Engineer: The target is a DUF3024 domain-containing protein from Quatrionicoccus australiensis: MTLPVLIRHLAQTKIEAYCNQRLPAHLPEQVRIDIEIDGDAVTLVESRPHFQHPERWSRLPVARFCFNPASNTWTLFRPHFGPHETWLPYPAKPERDLEKLISLLDTDQTGAFWG

The starting antibody Fv, numbered sequentially along each chain, is: VH: EVQLVQSGAEVKKPGASVKVSCKASGYIIADDATYWVRQAPGQGLEWIGEIFLLLDEINFNEKFKSRATLTVDTSTSTAYLELSSLRSEDTAVYYCARESKQFYWGQGTLVTVSS VL: DIQMTQSPSSLSASVGDRVTITCKASQNIGTKLAWFQQKPGKAPKGLIYSASWLQSGVPSRFSGSGSGTDFTLTISSLQPEDFATYYCQQDGSTPYTFGQGTKVEIK

A model of the two together, with the target as the first chain:
């Protein structure tokens, strides 16, 4: 299932605003937060120049927001660093207001997102 | 804040068992893997095993599988390592750690096995 | 089991030196490698995860590189607080084995 167009645009706008606030604009080439949208999910990925080949980017997943159109809610997931990229539920209730989940991501009380 | 606090030092005779506790705070213990590592005096680090309730996983280094038991009590947020049939070569500092993006380590528990 | 072999086993260096420690896996582990620092009498401390990603609070003089079987930890300008033993660990396949350690001594 794919995100409705309006929901995708609103989510992208809010998440991009957060990412811009978190990273200083004067350092975009050193660290980036990329937003990947696939199906009903919006995934945040931290990218850094590759240590040995700075023209390449290394990718590290940070967080995932999944939208449930039936309940009109978002669920927050955290990455699991096992043999495959896996997403585990963050212990928070689904929210209609994406900003509440962005706040949890930013606070990161457990160190699951930003470490 | 994320914290792992282990039980105090133990002195045991050969053939006995020891049960080391690891109390977690700042996160839900069932939601991440807890793994156990030991370090004999003057030696390197040796992985014993892990327990991860959310994924229903318990894995061991084969060296310890017949003698080690890993459990978690979610009501007290405490992980346990029990090691039976102790020998003098089991003398070591035993550490618990939270497996996440960033590792959080307990302070260590010295177990001394001597007659 | 995946064997992790570190080189060198020990080294002596002066403050300000560039220090390089290597770790070789017995089979391809992708980027599933972590580096830890341990000072005497203390629990290990995480430095690098996923081969090249610096953990929060770790000074930028530490860096990691590699993928597959060959990995490197680099300290660009050694400081007095960096004398310690360094361990690599693969976290791609259980048991999550450690290298034997590299002791870094300050001259």
């Amino acid at each position: 299932m794919t995100l409705p167009v309006l929901i995708r645009h609103l989510a992208q706008t809010k998440i991009e605003a957060y990412c811009n606030q978190r990273l200083p604009a004067h350092l975009p080439e050193q660290v980036r937060i990329d937003i990947e949208i696939d199906g009903d999910a919006v995934t945040l990925v931290e990218s850094r120049p590759h240590f040995q080949h700075p023209e390449r980017w290394s990718r590290l997943p940070v967080a995932r927001f999944c939208f449930n159109p039936a309940s009109n809610t978002w669920t927050l997931f955290r990455p699991h660093f096992g043999p495959h990229e896996t997403w585990l539920p963050y212990p928070a209730k689904p929210e209609r207001d994406l900003e509440k989940l962005i706040s949890l991501l930013d606070t990161d009380q457990t160190g699951a997102f930003w470490g | 804040e994320v914290q792992l606090v282990q039980s105090g030092a133990e002195v045991k005779k050969p053939g006995a068992s020891v049960k080391v506790s690891c109390k977690a705070s700042g996160y839900i213990i069932a939601d991440d893997a807890t793994y156990w590592v030991r370090q004999a005096p003057g030696q390197g680090l040796e992985w014993i095993g892990e327990i991860f309730l959310l994924l229903d996983e318990i894995n061991f280094n084969e060296k310890f599988k017949s003698r080690a038991t890993l459990t978690v009590d979610t009501s007290t947020s405490t992980a346990y390592l029990e090691l039976s049939s102790l020998r003098s070569e089991d003398t070591a500092v035993y550490y618990c750690a939270r497996e996440s993006k960033q590792f959080y380590w307990g302070q260590g528990t010295l177990v001394t096995v001597s007659s | 089991d995946i064997q992790m072999t570190q080189s060198p086993s020990s080294l002596s260096a002066s403050v300000g030196d560039r220090v390089t420690i290597t770790c070789k896996a017995s089979q391809n582990i992708g980027t599933k490698l972590a580096w830890f620092q341990q000072k005497p009498g203390k629990a290990p401390k995480g430095l690098i995860y996923s081969a090249s990603w610096l953990q929060s609070g770790v000074p930028s003089r530490f860096s990691g590189s590699g993928s597959g079987t060959d990995f490197t930890l680099t300290i660009s300008s050694l400081q007095p607080e960096d004398f310690a033993t360094y361990y690599c660990q693969q976290d791609g396949s259980t048991p999550y084995t450690f290298g034997q350690g590299t002791k870094v001594e300050i001259k």

Analyst: All the structures and effects here come from a prediction model, with no binding measured.

Engineer: What happens with VH L55Y and VH Y104T together?

Analyst: Computed binding goes down sharply. VH L55, in CDR-H2, rests against target H80, while VH Y104, in CDR-H3, only grazes target T110, G111 and G115. The variant has no reliable placement on the target, so neither new contacts nor blame can be assigned.

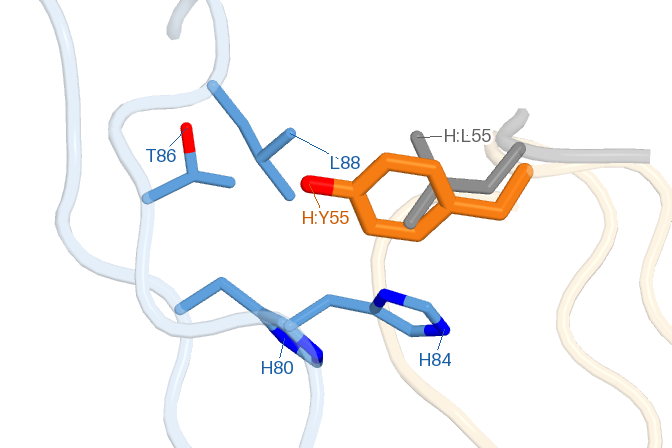
VH L55Y near target H80, H84, T86 and L88, with the old side chain gray, the new one orange and target residues blue. Here and below, any dashes link polar atoms that lie close in one sampled model; only those that persist from model to model count as bonds in the text.

Engineer: And VL W53Y, in CDR-L2?

Analyst: That brings a large drop in computed binding. The tryptophan lies across target strand residues E46, R48, S58 and L60, and with tyrosine the model cannot settle on a bound arrangement. The smaller ring probably covers too little of this patch.

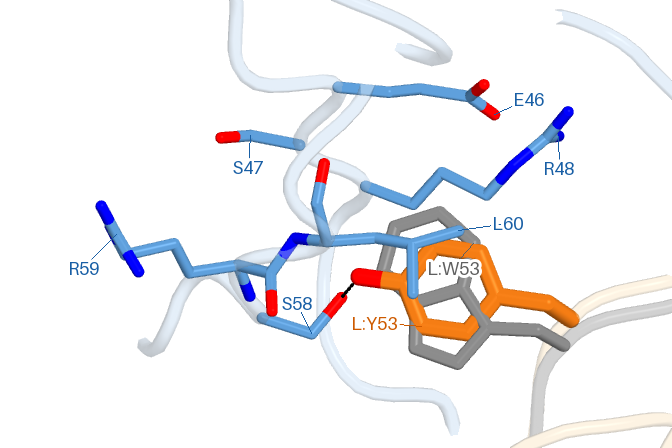
VL W53Y with target E46, R48, S58 and L60.

Engineer: What about its neighbor, VL L54W?

Analyst: Computed binding hardly moves. Leucine just brushes target R48, whereas tryptophan packs against it. Aromatic rings often suit arginine, but this contact brings no clear gain, and the starting design remains the running best.

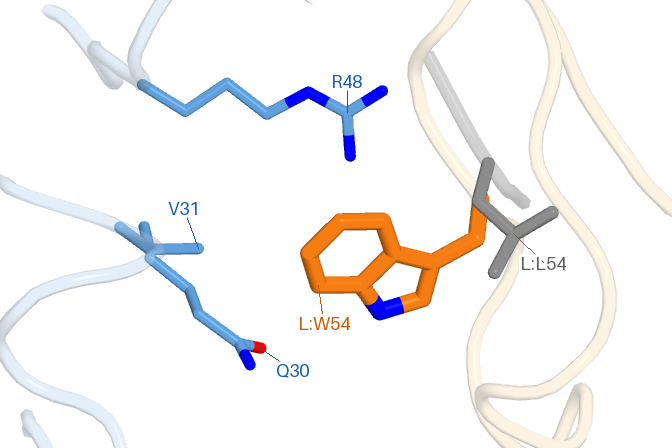
VL L54W with target Q30, V31 and R48.

Engineer: How does VH F52G fare with VL S56H?

Analyst: Computed binding falls steeply, with no dependable complex predicted. VH F52, in CDR-H2, covers target H80 and L88, while VL S56, in CDR-L2, has only slight contact with target G115. Losing the ring's nonpolar surface is a plausible cause, though the pair is not separated.

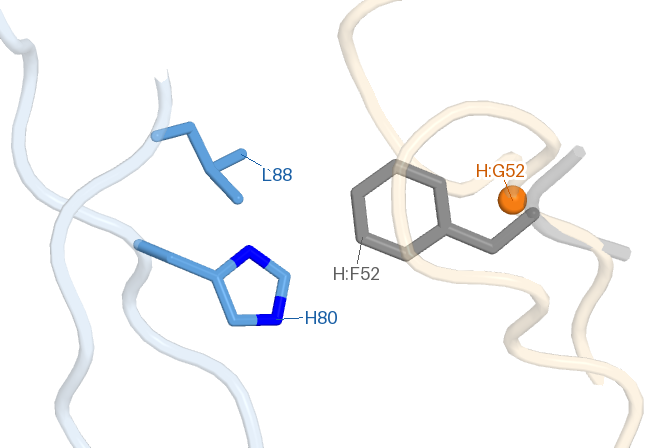
VH F52G with target H80 and L88.

Engineer: Suppose VH D31K is paired with VL G92M?

Analyst: Computed binding goes far down, and the placement becomes uncertain. VH D31, in CDR-H1, hydrogen bonds through its backbone to target R78, and VL G92, in CDR-L3, skims target P83. Lysine could repel the arginine, or methionine could crowd the target loop; either might be responsible.

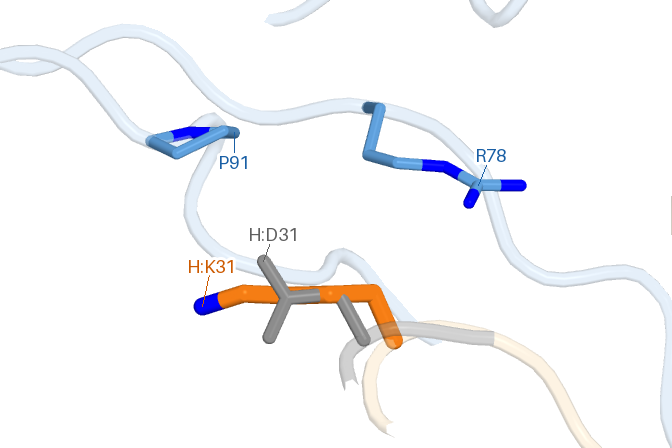
VH D31K with target R78 and P91.

Engineer: What does VH E99Y do in CDR-H3?

Analyst: It raises computed binding. Glutamate scarcely reaches target F81, but tyrosine packs against it. An aromatic ring is likely a better neighbor for phenylalanine than a charged group that prefers water. This variant becomes the running best.

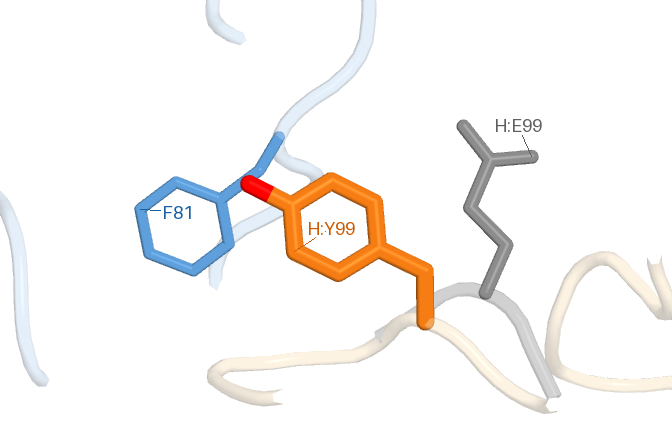
VH E99Y with target F81.

Engineer: On that background, what about VH Q102K in the same loop?

Analyst: Computed binding goes up, and the running best keeps the lysine. Glutamine hydrogen bonds to the backbone of target W114 and lies against G115. Lysine gives up that bond but spans target G111 and G115. Elsewhere, VH G26 and R98 gain hydrogen bonds to target Q109 and T110, although VH Y27 loses its packing on T110. The target's C-terminal stretch may sit better overall.

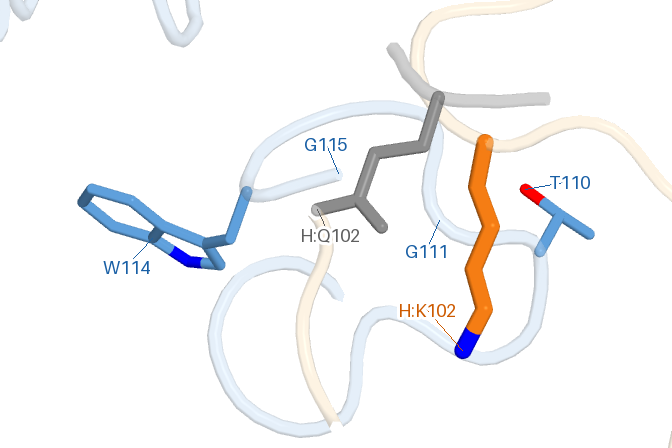
VH Q102K with target T110, G111, W114 and G115.

Engineer: And VH K101T, next door?

Analyst: There is a large fall in computed binding. Lysine hydrogen bonds to the backbones of target P61 and F113 and packs along F81, F113 and G115. Threonine keeps F81 and bonds to the G111 and G115 backbones instead, while the recently gained bonds from VH G26 and R98 disappear. It seems too short to bridge the target's strand and tail.

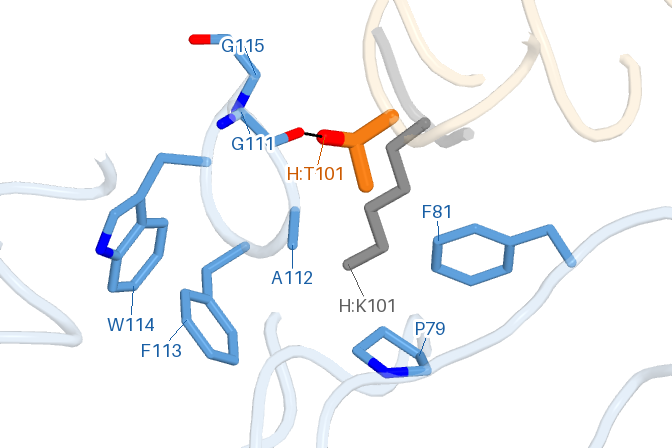
VH K101T with target F81, G111, F113 and G115.

Engineer: What comes of VL Y49R, in the framework?

Analyst: Computed binding stays about level. Tyrosine packs against target L60 and G115 and hydrogen bonds to the W114 backbone; arginine leans on F81 instead. VH K101 gains a salt bridge to target E46, while VH F52 loses contact with target L88. Gains and losses may cancel, and the tyrosine stays.

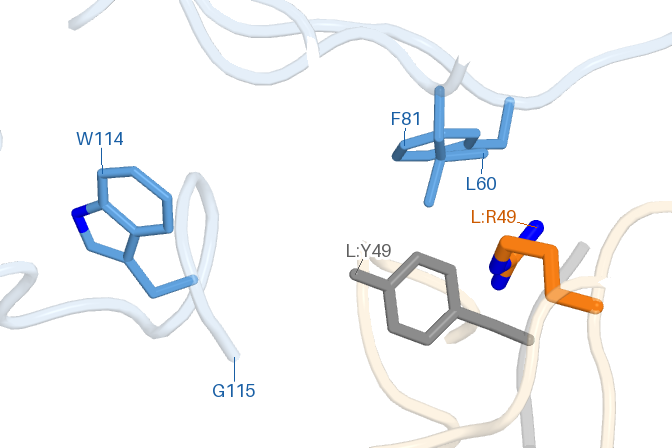
VL Y49R with target L60, F81, W114 and G115.

Engineer: What if VL Y49F comes with VH D31S?

Analyst: Computed binding shows no real change. Phenylalanine contacts target L60 and F81 but lacks the hydroxyl to bond with W114. Serine keeps the hydrogen bond to target R78, which uses the binder's backbone. Neither that hydroxyl nor the acid at VH 31 looks essential, though the pair is not carried forward.

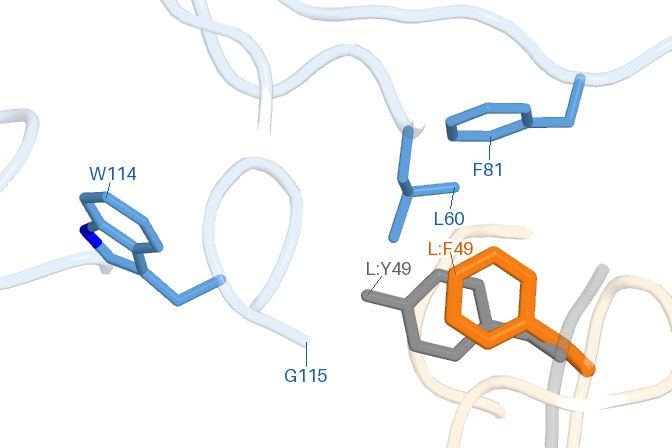
VL Y49F with target L60, F81, W114 and G115.

Engineer: How about VH Y27W, in CDR-H1?

Analyst: It leaves computed binding much as it is. In the running best this tyrosine only grazes target T110, and tryptophan does the same, so the larger ring apparently finds nothing more to cover.

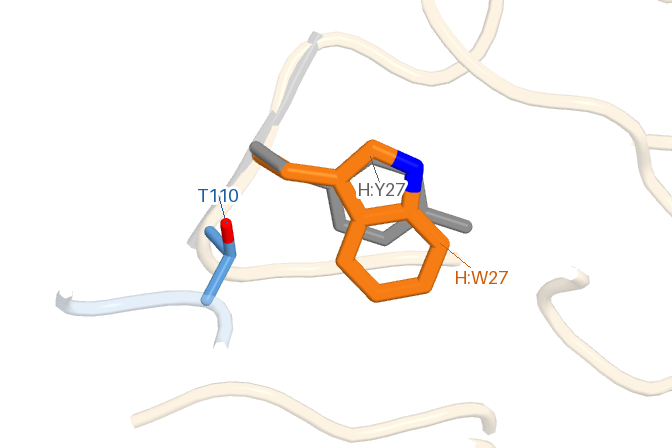
VH Y27W with target T110.

Engineer: And VL D91E, in CDR-L3?

Analyst: Computed binding holds steady. Both acids make only glancing contact with target F81, G82 and P83. Those residues offer no positive charge, which may be why extra reach adds nothing.

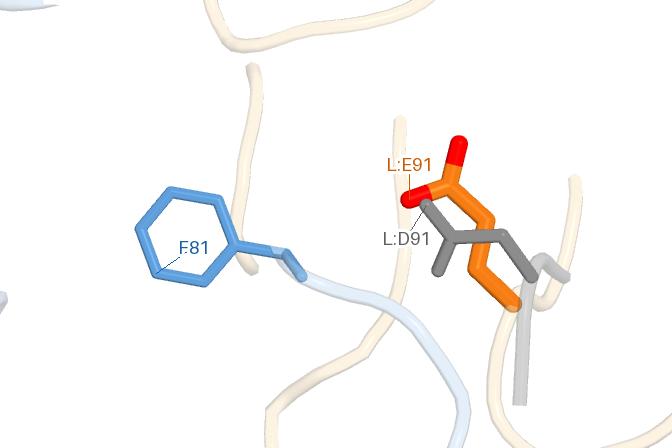
VL D91E with target F81.

Engineer: What is the effect of VL S50K, in CDR-L2?

Analyst: Computed binding is about the same. Serine brushes target L60, whereas lysine packs against F81 and forms a salt bridge with E85. However, VH L55 loses contact with target H80, and VH G26 and VL Y49 lose their hydrogen bonds to the target's tail. These losses may offset the new charge pair, and the running best is unchanged.

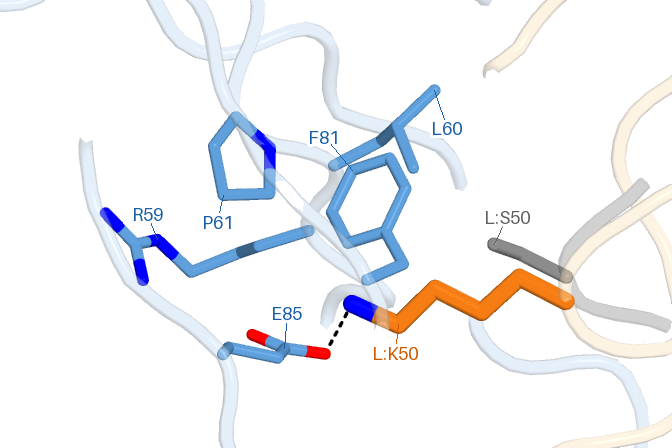
VL S50K with target L60, F81 and E85.

Engineer: What about VL T31K together with VL T94Y?

Analyst: Up goes computed binding, and both replacements join the running best. Neither threonine has a lasting contact with the target. VL K31, in CDR-L1, reaches the backbone of target R59 with a hydrogen bond, and VL Y94, in CDR-L3, packs against target P83, a common pairing of rings. VH Y99 also gains a bond to the target G82 backbone. Longer side chains appear to extend the interface, but the credit cannot be divided.

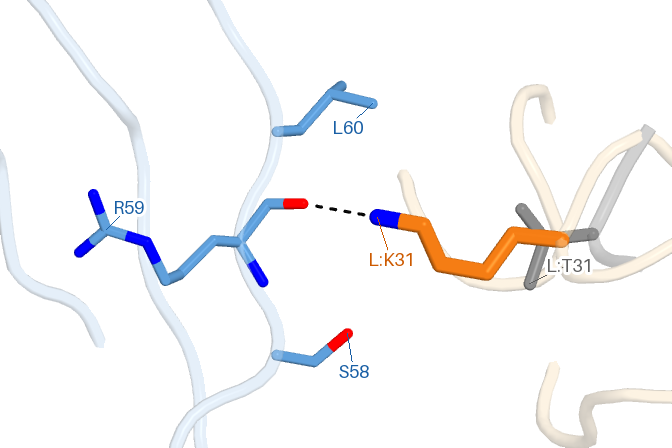
VL T31K with target S58, R59 and L60.

Engineer: From there, what does VH K102L do?

Analyst: It sends computed binding down a long way. Leucine keeps target G115 but loses G111, and the contacts of VH G26 and R98 with target Q109 and T110 weaken. Since lysine also outperforms glutamine, its length or positive charge probably matters near the target's chain end, although no salt bridge is predicted there.

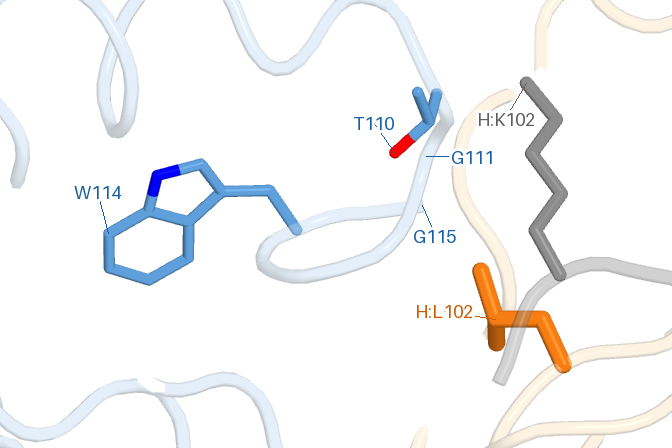
VH K102L with target T110, G111, W114 and G115.

Engineer: And VH I28Y combined with VL Y49I?

Analyst: Computed binding drops heavily. VH I28, in CDR-H1, skims target P91, and tyrosine there finds no stable contact. VL I49 barely reaches target L60 and loses W114 and G115. A short, branched side chain may fill this space less well than tyrosine, phenylalanine or arginine, but the VH replacement could also contribute.

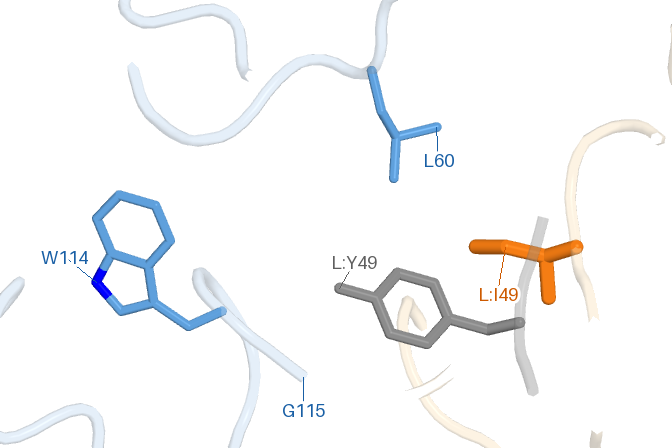
VL Y49I with target L60, W114 and G115.

Engineer: Which design is best overall?

Analyst: The one carrying VH E99Y, VH Q102K, VL T31K and VL T94Y. Its computed binding is far above the start, and its interface is predicted with confidence. Its sequence is: VH: EVQLVQSGAEVKKPGASVKVSCKASGYIIADDATYWVRQAPGQGLEWIGEIFLLLDEINFNEKFKSRATLTVDTSTSTAYLELSSLRSEDTAVYYCARYSKKFYWGQGTLVTVSS VL: DIQMTQSPSSLSASVGDRVTITCKASQNIGKKLAWFQQKPGKAPKGLIYSASWLQSGVPSRFSGSGSGTDFTLTISSLQPEDFATYYCQQDGSYPYTFGQGTKVEIK

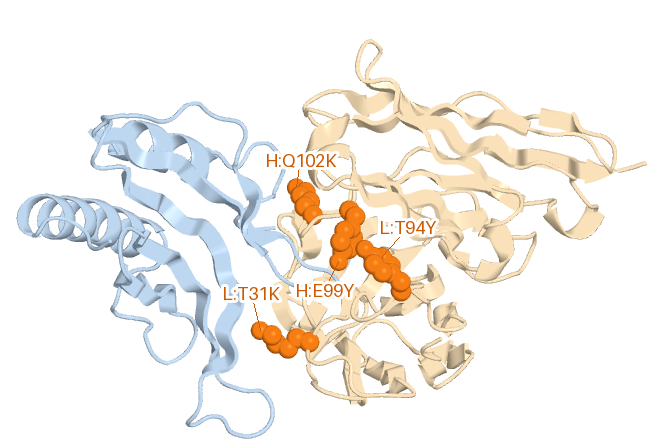
The whole final complex, with the target pale blue, the binder pale orange and side chains that differ from the start as orange spheres.

Engineer: So what does this target want from a binder?

Analyst: The predictions favor broad aromatic coverage: tryptophan at VL 53 over target E46, R48, S58 and L60, and tyrosine at VH 99 against H80 and F81. They favor long, positively charged lysines at VH 101 and 102 along the target's tail, with VH R98 holding T110 nearby. VL K31 and Y94 are favored as a pair, reaching target R59 and P83. The best model also retains VH F52 on target H80 and L88, the salt bridge from VH D32 to target R78, and a large side chain at VL 49.

They argue against shrinking VL W53 or putting threonine at VH 101 or leucine at VH 102. Glycine at VH 52, lysine at VH 31 and isoleucine at VL 49 are suspect, though each appears only in a pair. Extra bulk at VH 27 or VL 54 brings no predicted gain, nor does a salt bridge from VL 50 that comes with losses elsewhere.